Student: The target is a eukaryotic protein with a flavodoxin-like domain. Its site is a largely acidic surface of helices and loops, with some hydrophobic side chains.

Target sequence: MTISKVVIIHGGELAKDVAEQVVAQRPAKNDLVIEVRCASERPSTLLHYGEDTVLCFIMQTVENAAPTEPGGTCVRFFQRKTHPTDLLHFAYTVLGLGDSNLLLDRQTTTAKDCNQVAQALDARLAALGGRRWYPLVLADERTGLEEVEPWIQGFWATFL

Starting minibinder: GARRRVEVRAGGRTFTFDVDDEETAEIVIRVSDAEAQRALTIEILDEARAAFGPDFLVFALVREDGDDYVLRVKARRREERRQ

Tutor: All the structures and outcomes we discuss are computed predictions, with no experiment behind them. Each mutant is made from the parent sequence, the best binder so far, and compared with it.

Student: What does Arg49→Tyr/Phe59→Leu/Arg76→Lys do? Arg49 pairs with target Glu141, Phe59 rests on target Leu14 and Asp17, and Arg76 forms salt bridges with target Glu13 and Asp17.

Tutor: Predicted binding is much weaker, with no reliable placement. Disrupted salt bridges may contribute.

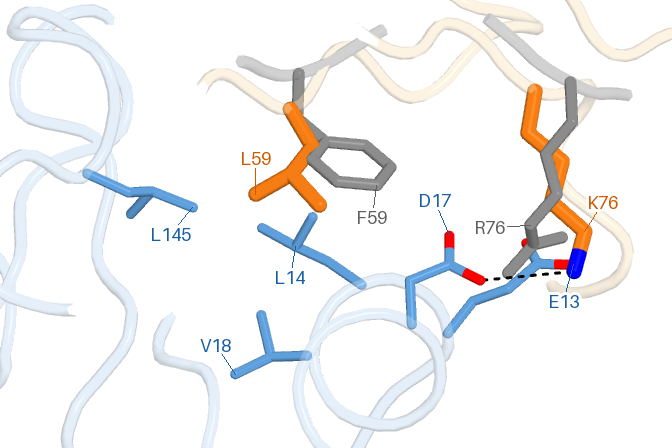
Phe59→Leu/Arg76→Lys near target Glu13, Leu14 and Asp17, with old side chains gray, new ones orange and target residues blue. Here and below, any dashes link polar atoms that lie close in one sampled model; the description keeps to bonds found in a majority of the models.

Student: And Arg38→Asn/Arg76→Asn/Arg82→Ser? Arg38 pairs with target Glu146, while Arg82 has no steady partner.

Tutor: This is predicted to bind far worse, and its position is uncertain. Neutral asparagines cannot replace the salt bridges, which probably matters.

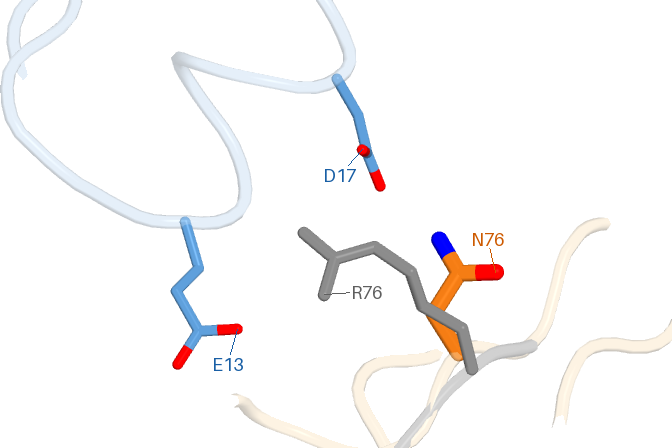
Arg76→Asn, overlaid on the parent's pose, near target Glu13 and Asp17.

Student: Arg76 and Glu79 both hydrogen-bond to target Glu13. What about Arg76→Tyr/Glu79→Tyr?

Tutor: Predicted binding is far weaker, and no convincing complex emerges. Removing Glu79's repulsive charge apparently cannot offset losing the arginine.

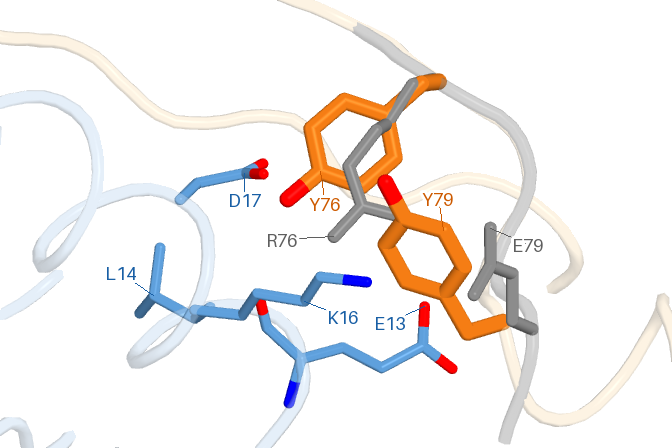
Arg76→Tyr/Glu79→Tyr, overlaid on the parent's pose, near target Glu13, Lys16 and Asp17.

Student: Ile44→Leu/Phe56→Tyr changes a helix residue and a strand residue, neither steadily touching the target.

Tutor: It is predicted to bind better and becomes the parent sequence. Neither new residue makes steady contact, but binder Val62 gains a backbone-to-backbone hydrogen bond with target Gly144, and binder Lys74 pairs with target Asp17. The effect seems indirect, and the contacts don't show how it arises.

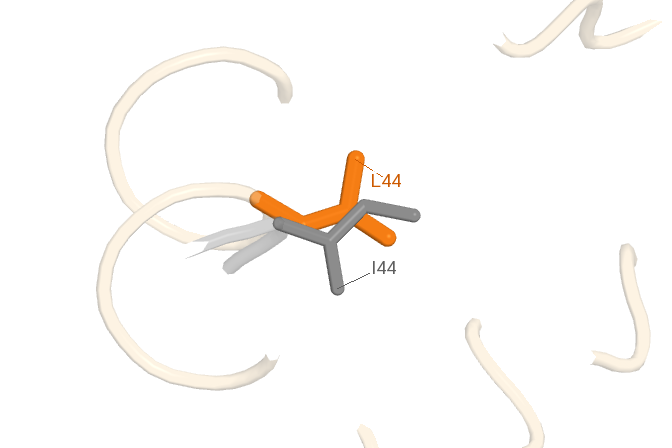
Ile44→Leu, with no target residue near enough to draw.

Student: What about Phe59→His/Gln83→Asn? Phe59 lies on a strand against target Leu14 and Asp17, and Gln83 has no steady contact.

Tutor: Predicted binding is stronger, so both are carried forward. His59 still rests on Leu14 and adds a hydrogen bond to Asp17, while Asn83 stays free. A polar ring plausibly suits this partly greasy, partly charged patch.

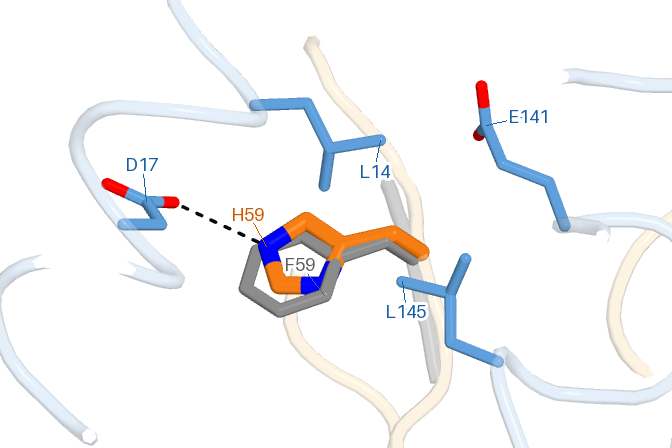
Phe59→His beside target Leu14 and Asp17.

Student: And Leu57→Val/Arg76→Lys? Leu57 sits against target Glu13 and Leu14, near Arg76's salt bridges.

Tutor: The mutant is predicted to bind much worse. The binder shifts, Val57 loses contact, and Lys76 keeps only the Glu13 salt bridge. Valine may be too short, and lysine lacks arginine's broad, forked hydrogen-bonding group.

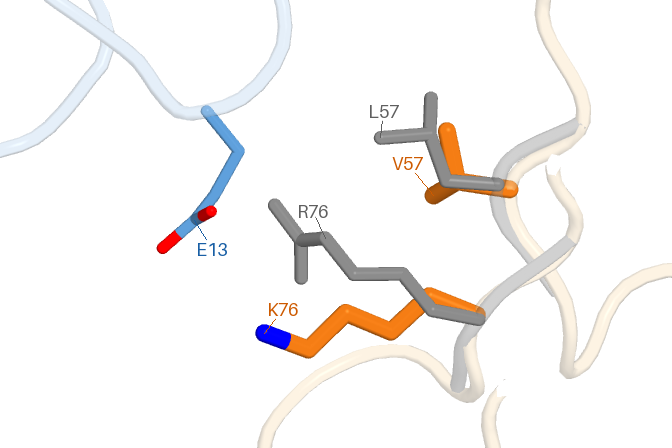
Leu57→Val/Arg76→Lys near target Glu13, with the parent overlaid on the mutant's pose.

Student: How does Ala60→Thr/Arg76→Glu fare? Ala60 only grazes target Gly144 and Leu145.

Tutor: Far worse in predicted binding, with no dependable arrangement. Glutamate at binder position 76 would face target Glu13 and Asp17, so repulsion is likely.

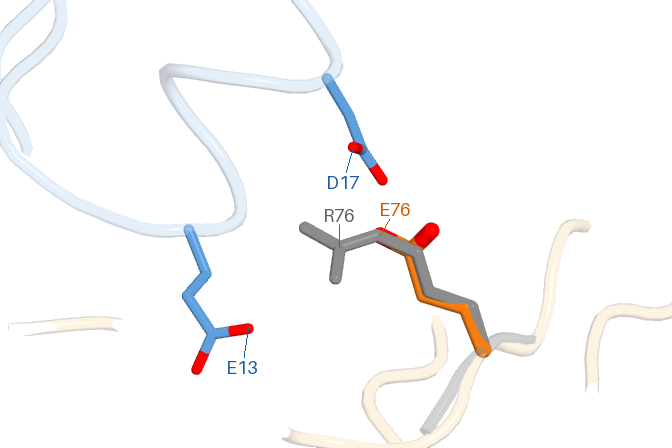
Arg76→Glu, overlaid on the parent's pose, near target Glu13 and Asp17.

Student: Consider Arg49→Tyr/Glu79→Ile/Glu80→Arg. Arg49 now bridges target Asp99 and Glu141, and both glutamates make backbone hydrogen bonds to target Glu13.

Tutor: Predicted binding is much weaker, and the binder cannot be placed confidently. Both mutants with Tyr49 fare badly, suggesting that this position needs its positive charge, though neither isolates the substitution.

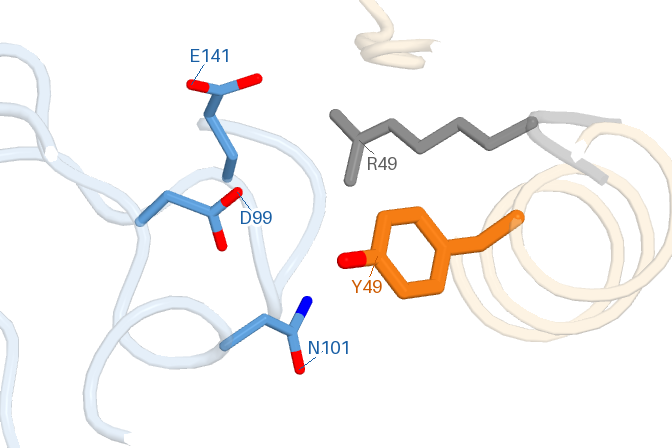
Arg49→Tyr near target Asp99, Asn101 and Glu141.

Student: Binder Lys74 and Arg76 share target Asp17. What happens with Lys74→Arg/Arg76→Tyr?

Tutor: It is predicted to bind far worse. Arg74 holds Asp17, joined by binder Arg72, but Tyr76 merely leans on target Glu13, and binder Leu57 leaves target Leu14. Extra pairing with Asp17 seemingly cannot replace Arg76's hold on both acids.

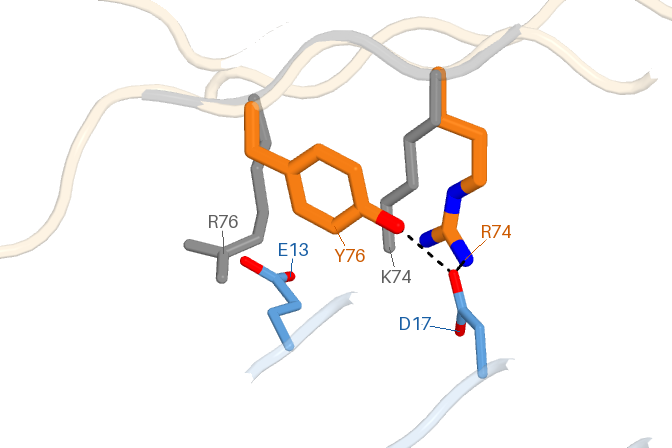
Lys74→Arg/Arg76→Tyr near target Glu13 and Asp17, with the parent overlaid on the mutant's pose.

Student: And Arg38→Leu/Leu45→Glu/Arg77→Lys? Arg38 pairs with target Glu146, Leu45 brushes target Glu141 and Arg142, and Arg77 skims target Glu13.

Tutor: Predicted binding is far weaker, without a trustworthy pose. Losing a salt bridge while adding an acid near Glu141 is a plausible cause.

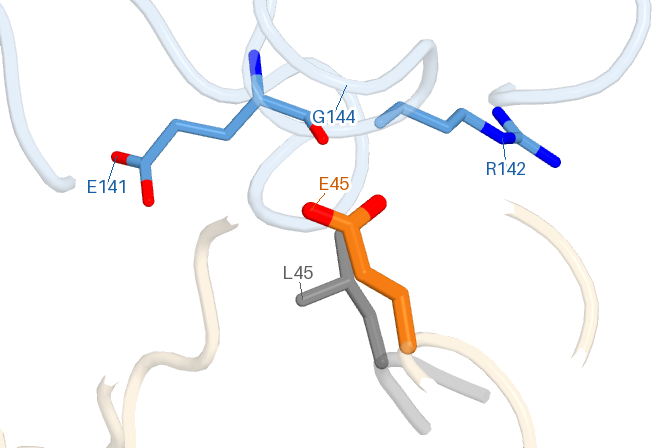
Leu45→Glu near target Glu141, Arg142 and Gly144.

Student: Arg38→Asn/Ala60→Phe changes that same arginine and the alanine beside target Gly144.

Tutor: This one is predicted to bind much worse. Asn38 loses target Glu146, while Phe60 settles against Gly144. New salt bridges to target Glu20 and Lys16 don't compensate. The lost charge, the added bulk or both could be responsible.

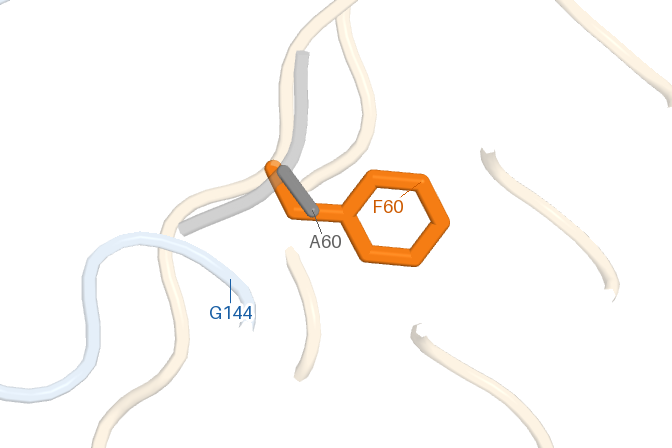
Ala60→Phe beside target Gly144.

Student: What of Ile42→Gln/Leu57→Asn? Ile42 lies against target Arg142, and Leu57 against target Glu13 and Leu14.

Tutor: Predicted binding is much weaker. The binder shifts, Gln42 hardly reaches the target, and Asn57 makes no steady contact. Polar amides probably replace this hydrophobic packing poorly.

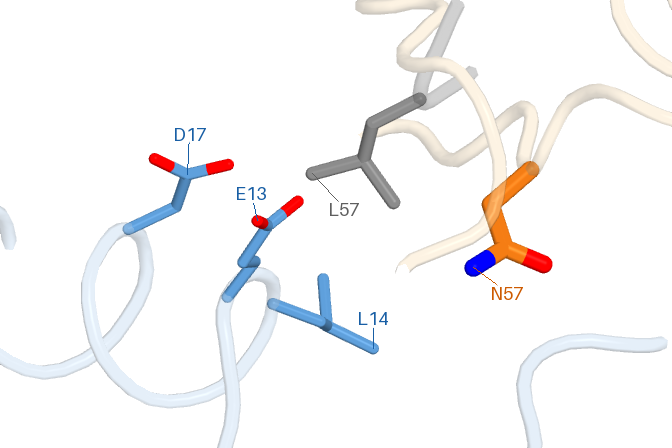
Leu57→Asn near target Glu13, Leu14 and Asp17.

Student: In Thr24→Glu/Gln37→Arg/Asp46→Ala, none of the old residues touches the target steadily.

Tutor: The mutant is predicted to bind better, and all three substitutions enter the parent sequence. From the binder's helix, Arg37 pairs with target Glu146 and hydrogen-bonds to the backbone of target Thr143. It is the likeliest contributor, since Glu24 and Ala46 have no steady target partners.

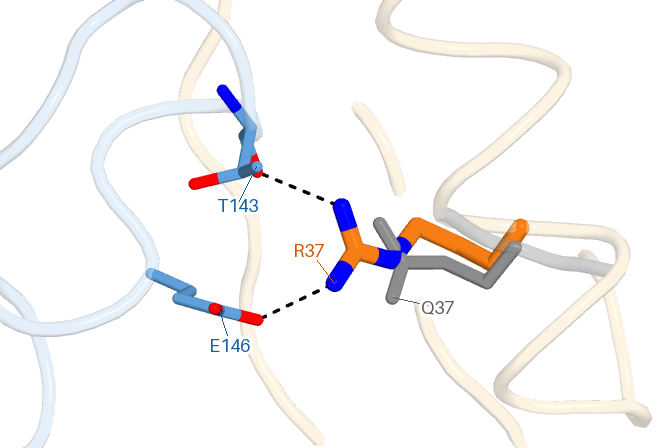
Gln37→Arg near target Thr143 and Glu146.

Student: Then what does Glu24→Ser/Arg37→Gln do, replacing the free glutamate and that partner of target Glu146?

Tutor: Predicted binding is weaker. Neither Ser24 nor Gln37 makes steady contact. This supports a role for Arg37, although position 24 changes too.

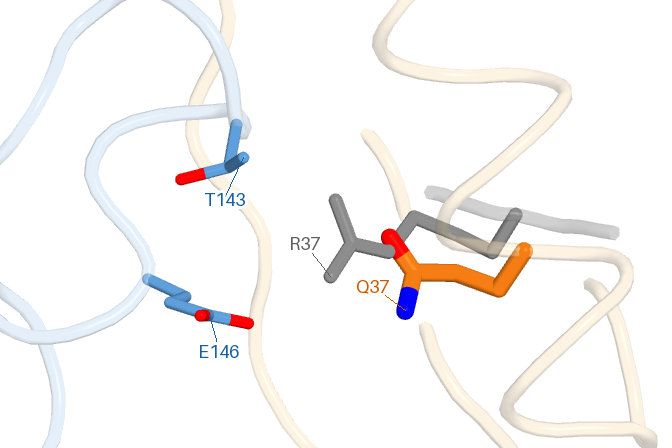
Arg37→Gln near target Thr143 and Glu146.

Student: And Arg76→Asn/Arg82→Lys? Arg76 still bridges target Glu13 and Asp17, and Arg82 has no steady partner.

Tutor: It is predicted to bind worse. Asn76 only brushes those acids, and Lys82 stays free. Asparagine is probably too short, besides being uncharged.

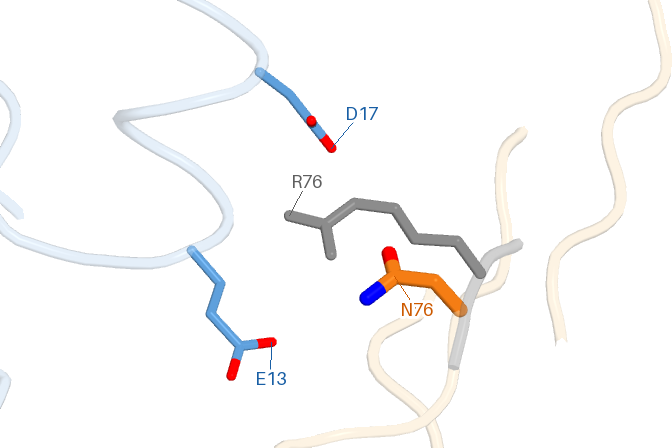
Arg76→Asn near target Glu13 and Asp17.

Student: Which design is best overall?

Tutor: The one carrying Thr24→Glu/Gln37→Arg/Ile44→Leu/Asp46→Ala/Phe56→Tyr/Phe59→His/Gln83→Asn. It is predicted to bind far better than the start, with a confidently modelled interface.

Its sequence: GARRRVEVRAGGRTFTFDVDDEEEAEIVIRVSDAEARRALTIELLAEARAAFGPDYLVHALVREDGDDYVLRVKARRREERRN

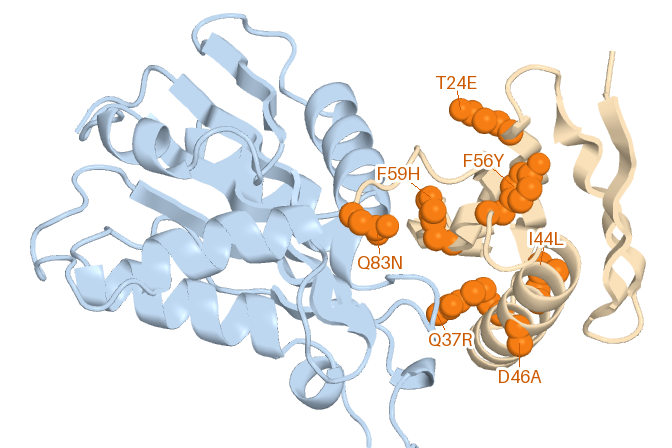
The final complex, with the target pale blue, the binder pale orange and side chains differing from the start as orange spheres.

Student: So what does this target want from a binder?

Tutor: The predictions favor positive side chains facing its acids: binder Arg37 and Arg38 at target Glu146, Arg49 at target Asp99 and Glu141, Lys74 at target Asp17, and Arg76 across target Glu13 and Asp17. Every mutant replacing Arg76 fares worse, even with lysine, though each carries other substitutions.

They also favor packing from binder Thr41 and Ile42 on target Thr143 and Arg142, Leu57 on target Leu14, and Leu61 on target Leu145 and Val148. Binder His59 offers a polar ring to target Asp17, and Val62 a backbone hydrogen bond to target Gly144. They argue against removing the binder's interface arginines, adding acids at its positions 45 or 76, or making Leu57 smaller or polar.